Side-chain substitutions in a minibinder for a Fido domain protein

The target was a Fido domain-containing protein from Aminipila luticellarii.

Target sequence: MNENGAQNLHPILLAAYAHKRLVDIHPFTDGNGRTARLLMNLILINKGYCAVSIPPVLRHEYIEALQIAQSKVKPSVELFNQLIAECELEAQKDYLRMFRIS

Starting binder: SDEALQMVLMRFVALGLSPEDFLRFVEAFASGASRARLTSVLRRIIAGRRISRRVRRILRELRRARRRIPGDPEMPLVFDTFMEVLRELLRRQ

Co-folded model of the target and the binder:
């Protein structure tokens, strides 16, 4: 089953999955997005990856990707997963530039 | 509040619980589960795990964090349930 298989995902995909699940569950009146981003980043950091943030220029794309992932008709997580992976790649590039390890 | 949510999540992870376990607990909370049902869910999540000796410290930290969110009606149930299960675990050790 899909949920039982989530433990075998690549760390970036696991982090994106956890983010989406928290938003889908919607446990709080406010702060669900911020909590989802925190959960995602805790997973990433625990697995040796950089924490990510969604830059303002990608805000619209991030919201759209989540809406597609939450679609009742034909949901797809591919755009959301791709966006998180791209943000992680940029975070790693920024880390290397900061310490000149390129 | 974001700070209170962060503190609960950080402590959940510090106990060695998985993100999926956190999501299962949160899903029960969002579905309107009673305090007794939330306690049962959390007991099952914690069952079989070797909880670190940090449980007493984590319980104190949760108690402090709870006092800083007196105006948040949604978080007391989460804090109280988590603290209840941790107190129970301490009594058994």

None of these binders was made or assayed; all structures and effects on binding are predictions.

1. The first variant changed the binder's E to S at position 20 and A to I at position 30. E20 had grazed target A6, Q7 and L14, while A30 lay against target P27. The pair ranked far worse than the starting design, and no reliable pose emerged. A branched isoleucine may have crowded the target's loop, although its effect could not be separated from that of the serine.

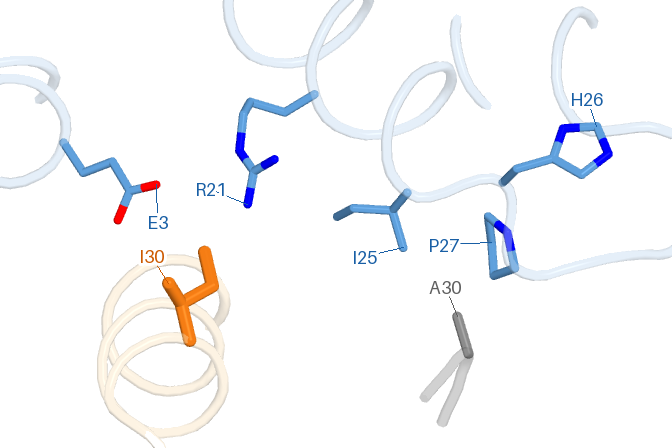
A to I at position 30, overlaid on the earlier pose near target I25, H26 and P27, with the old side chain gray, the new one orange and target residues blue. The close-ups each come from a single predicted structure, whose polar contacts are dashed; the text counts only contacts that most of the models share.

2. Next came L to R at position 5 and L to F at position 9. In the binder's first helix, L5 had touched target F28 and T35, and L9 target L38, L39 and L42. The combination was computed to be unfavorable, and its placement was uncertain. Either a charge or a bulky ring could have disturbed this largely nonpolar contact.

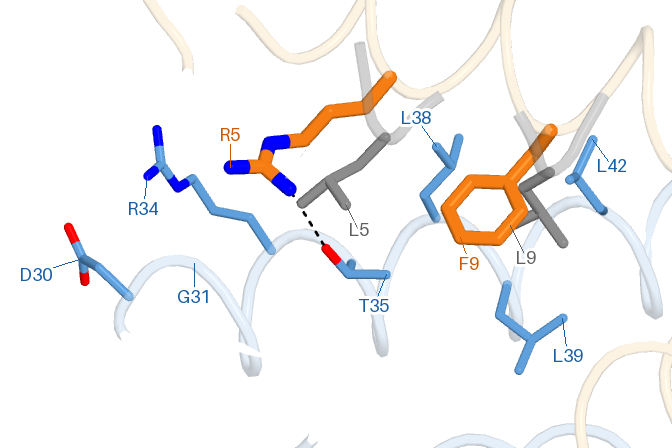
L to R at position 5 and L to F at position 9, with target R34, T35, L38, L39 and L42.

3. L to D at position 9 altered only the residue resting on target L38, L39 and L42. The predicted loss was large, with no dependable pose. Aspartate probably removed hydrophobic packing while placing a charge among leucines that could not compensate for its loss of water.

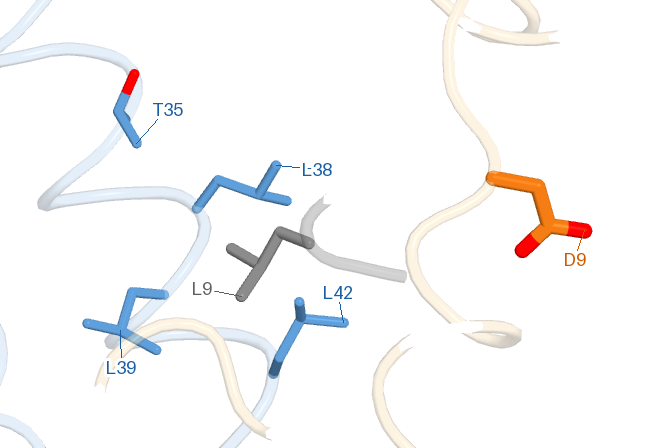
L to D at position 9, overlaid on the earlier pose beside target L38, L39 and L42.

4. Binder L23, in the second helix, had nestled among target A18, R21, L22, I25 and L39. The substitution L to F at position 23 ranked worse and left the binding mode unresolved. Both residues are hydrophobic, so the likely difficulty was fitting a larger, flat ring into the space leucine had occupied.

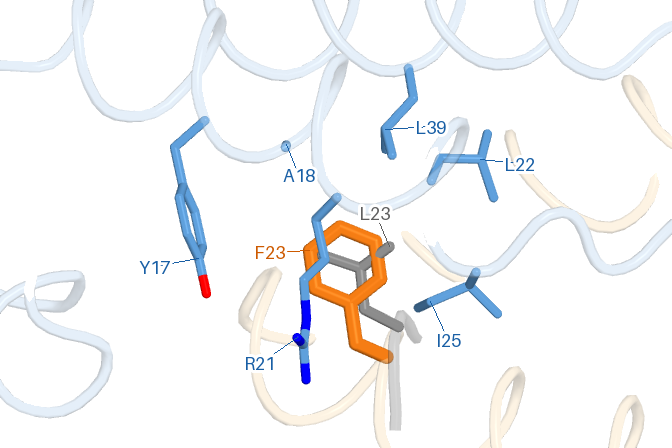
L to F at position 23, with target A18, R21, L22, I25 and L39.

5. This variant combined L to D at position 23 with E to D at position 27. L23 had filled the site around target L22, while E27 formed a salt bridge with target R21 and touched I25. The result was computed to be strongly unfavorable, and the binder could not be placed with confidence. Charge in the mostly nonpolar site at 23 was a plausible cause, though it was not tested alone.

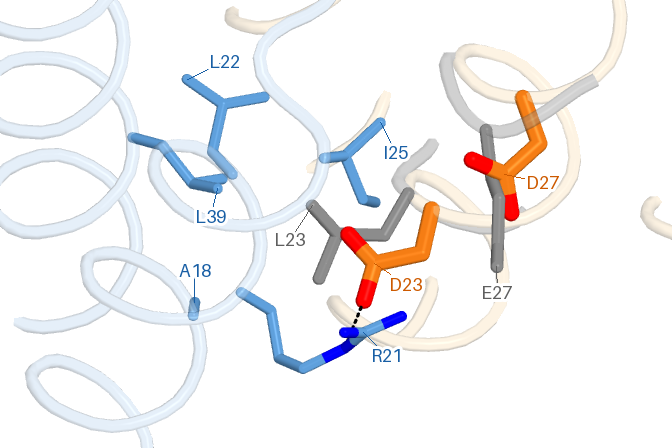
L to D at position 23 and E to D at position 27, with target R21, L22 and I25.

6. Three substitutions were made together: P to A at position 19, E to R at position 27 and M to F at position 75. P19 had contacted target L39 and I43, E27 had paired with target R21, and M75 had touched target F28. The variant ranked worse and lacked a trustworthy pose. An arginine facing R21 could have turned attraction into repulsion, but the other changes may also have contributed.

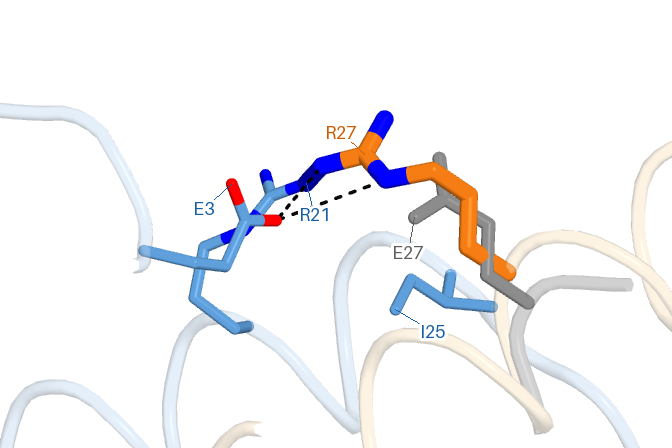
E to R at position 27, with target E3, R21 and I25.

7. V to L at position 26 enlarged a side chain that lay against target P27. The ranking was essentially unchanged, and the starting design was retained. Leucine kept the P27 contact and also reached target L22, suggesting spare room here but little reward for filling it.

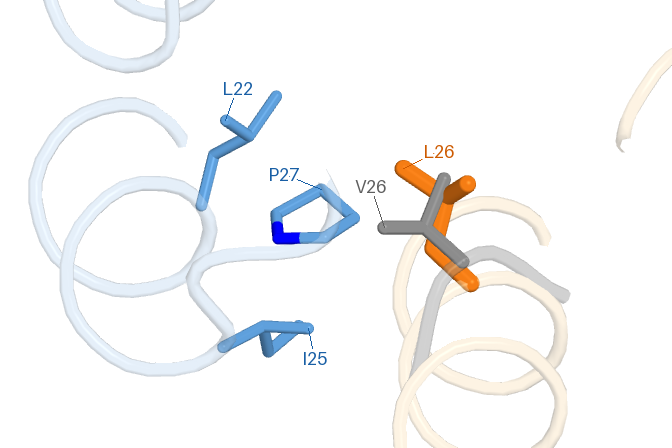
V to L at position 26, with target L22, I25 and P27.

8. The next variant carried L to A at position 5, Q to Y at position 6 and L to F at position 23. The original residues had touched target F28 and T35, target L38, and the site around target L22, respectively. A predicted loss followed, with no well-defined pose. Phenylalanine at 23 had already been unfavorable alone, so little could be inferred about the other two substitutions.

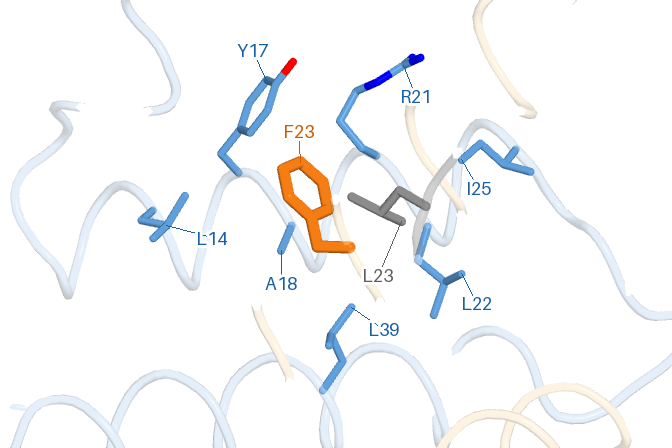
L to F at position 23, with target Y17, A18, R21, L22 and I25.

9. Q to E at position 6 placed a charge on a residue that had rested against target L38. This variant ranked far better and became the best design so far. E6 kept that contact and formed a salt bridge with target R34, the likely source of the gain: glutamate has nearly the shape of glutamine but complements arginine's charge. Elsewhere, binder D2 gained a hydrogen bond to target T35 and binder F22 reached target L22, while binder F29 and A30 lost their contacts with target F28 and P27, respectively.

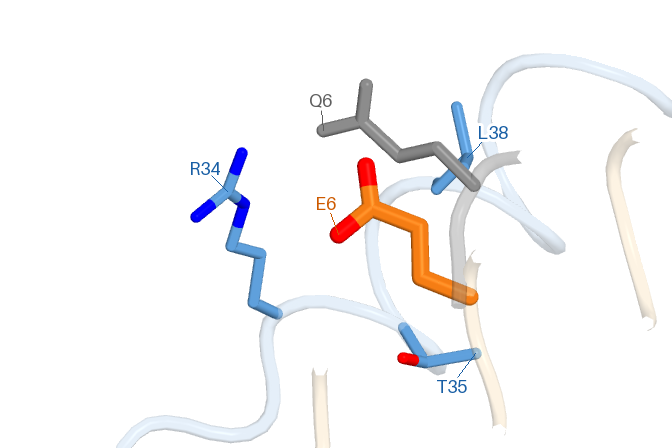
Q to E at position 6, with target R34, T35 and L38.

10. With E6 in place, the binder received D to E at position 2 and V to M at position 26. D2 had hydrogen-bonded to target T35, and V26 now lay against target I25. The pair was computed to be unfavorable. E2 touched target R34 instead of T35, M26 met target L22, P27 and F28, and the salt bridge from binder E6 to R34 disappeared. The lost polar contacts may have outweighed the added packing.

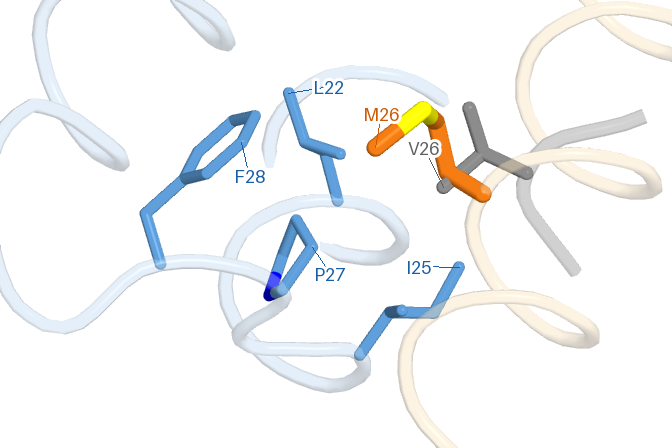
V to M at position 26, with target L22, I25, P27 and F28.

11. V to M at position 26 was then paired with S to N at position 52. V26 had touched target I25, whereas the binder's loop residue S52 had no steady target contact. This variant also ranked worse. M26 again reached target L22, P27 and F28, and N52 stayed off the interface. The pose shifted, separating binder D2 from target T35 and binder L9 from target L39, which may have accounted for the loss.

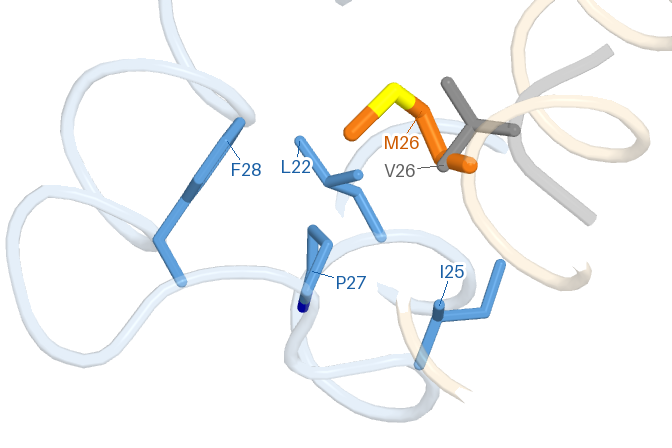
V to M at position 26, beside target L22, P27 and F28.

12. Another variant combined V to M at position 26, E to D at position 27 and T to A at position 39. V26 and E27 had both touched target I25, E27 had also paired with target R21, and T39 had no regular partner on the target. The result was a predicted gain, and all three were carried forward in the best design so far. M26 stayed on I25, D27 kept the salt bridge, and A39 remained off the interface. These contacts did not explain the gain, and methionine's mixed results suggested that its effect depended on the accompanying changes.

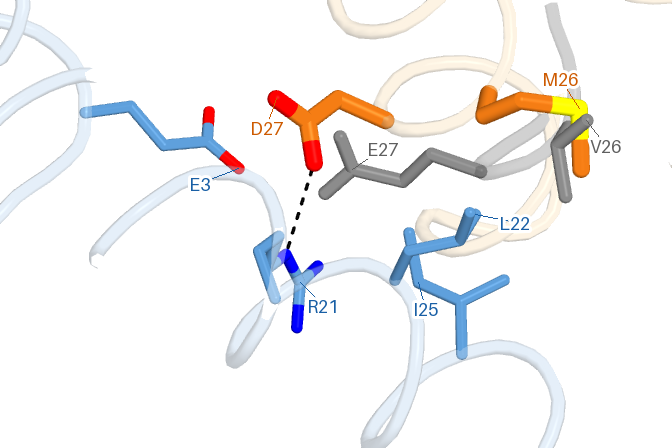
V to M at position 26 and E to D at position 27, with target R21, L22 and I25.

13. L to V at position 89 changed a residue in the binder's fifth helix that had no persistent target contact. It ranked worse. Valine made no such contact either, so any cause was probably indirect, perhaps its lower helix propensity or poorer packing within the binder.

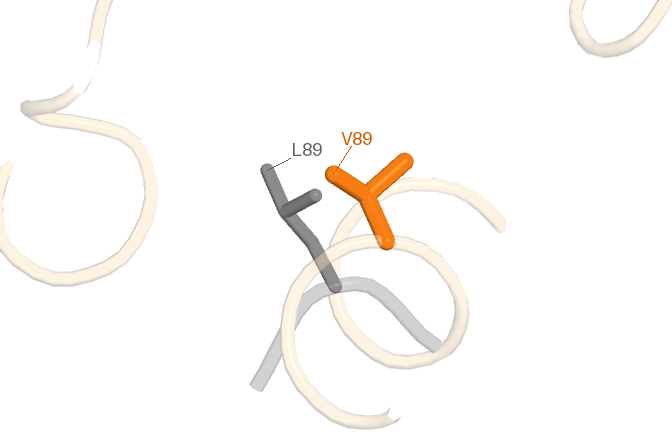
L to V at position 89, with no target residue close enough to be drawn.

14. This variant introduced L to E at position 9, L to F at position 23 and A to G at position 30. L9 had contacted target L38, L39 and L42, L23 target A18 and R21, and A30 target I25. The predicted loss was large, and no convincing pose was found. It agreed with the earlier results for an acid at 9 and a ring at 23; glycine may also have loosened the helix.

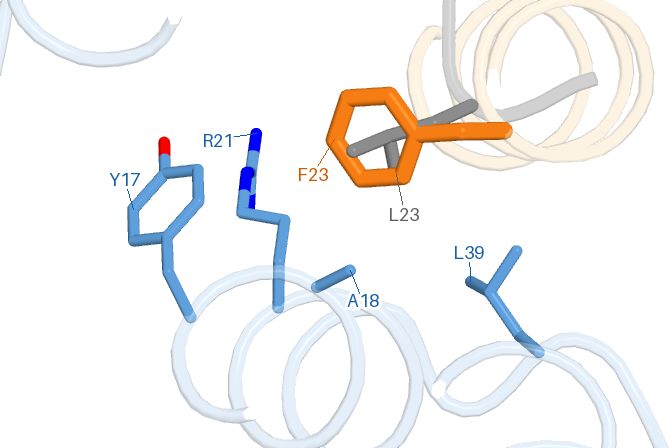
L to F at position 23, with target Y17, A18, R21 and L39.

15. D to E at position 2 was combined with V to I at position 13 and D to P at position 27. D2 had hydrogen-bonded to target T35, V13 had brushed target L42, and D27 had paired with target R21. The set was computed to be unfavorable. In a shifted pose, E2 formed a salt bridge with target R34 but approached the like-charged target D30, and I13 had no steady contact. P27 of the binder touched target I25, but could not pair with R21 and may have distorted its own helix.

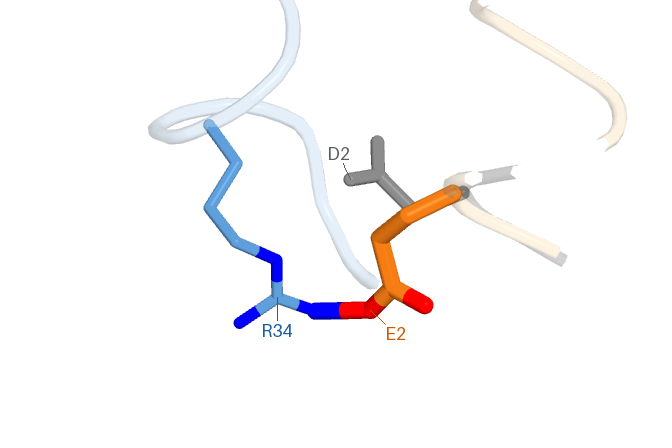
D to E at position 2 near target R34, with the old binder overlaid on the new pose.

16. Histidines were introduced by S to H at position 1 and P to H at position 19. S1 had only skimmed target H26, while P19 had packed against target L42 and I43. The variant ranked worse. As the pose shifted, H1 hydrogen-bonded to target D30, H19 touched target L14 and I43, and binder D2 lost its hydrogen bonds to target T35. The larger, polar ring at 19 may have suited that nonpolar surface less well than proline.

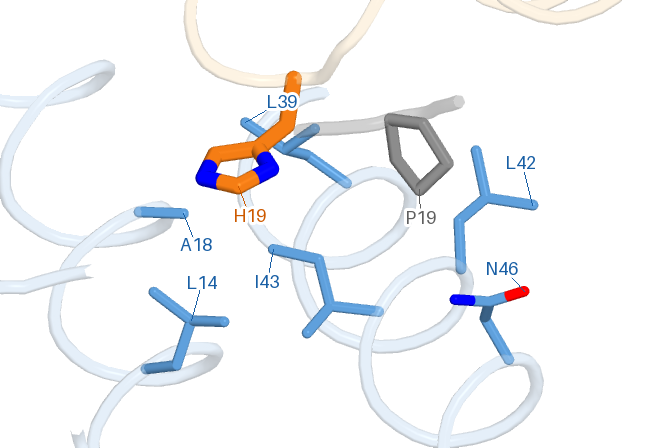
P to H at position 19, with target L14, L39, L42 and I43.

17. A to E at position 14 and F to M at position 82 replaced two binder residues with no stable target contacts. The pair was computed to be strongly favorable and was retained. Neither new residue made a steady contact, but the pose shifted: binder A4 and L5 reached target F28, L5 also met target P27, and binder D2 gave up its hydrogen bonds to target T35. An adjustment of the binder's helices may have improved the fit, although neither substitution could be credited alone.

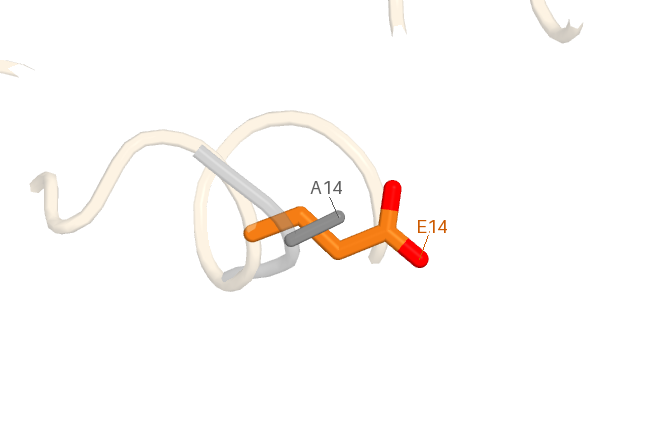
A to E at position 14, with no target residue close enough to be drawn.

The last variant was the best overall, ranking far better than the start with a confidently predicted interface. It carried E6, E14, M26, D27, A39 and M82.

Final binder: SDEALEMVLMRFVELGLSPEDFLRFMDAFASGASRARLASVLRRIIAGRRISRRVRRILRELRRARRRIPGDPEMPLVFDTMMEVLRELLRRQ

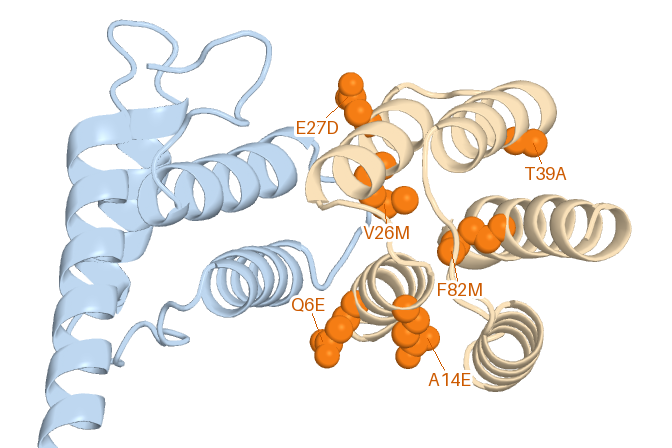
The final complex, with the target pale blue, the binder pale orange and side chains that differ from the start as orange spheres.

For this target, the predictions favor a hydrophobic center with acidic residues at its edge. The clearest preferences are leucine at binder position 9, against target L38, L39 and L42; leucine at 23, among target A18, R21, L22, I25 and L39; and glutamate at 6, paired with target R34. In the final model, binder D2 also paired with R34, and binder P19 rested on target L39 and I43. Binder A4, L5, M26, F29, A30 and V78 covered the target's loop at P27 and F28, while binder E74 hydrogen-bonded to target T29.

Position 26 appears to accept several nonpolar side chains. An acid at 27 is favored more tentatively, since its salt bridge with target R21 was absent from the final model. The predictions argue against an acid at 9 and phenylalanine at 23. On evidence from combined substitutions only, they also discourage glutamate at 2, histidine at 19, aspartate at 23, arginine or proline at 27, and isoleucine at 30. Positions away from the interface deserve care too, since changes there produced both a predicted loss and a large predicted gain.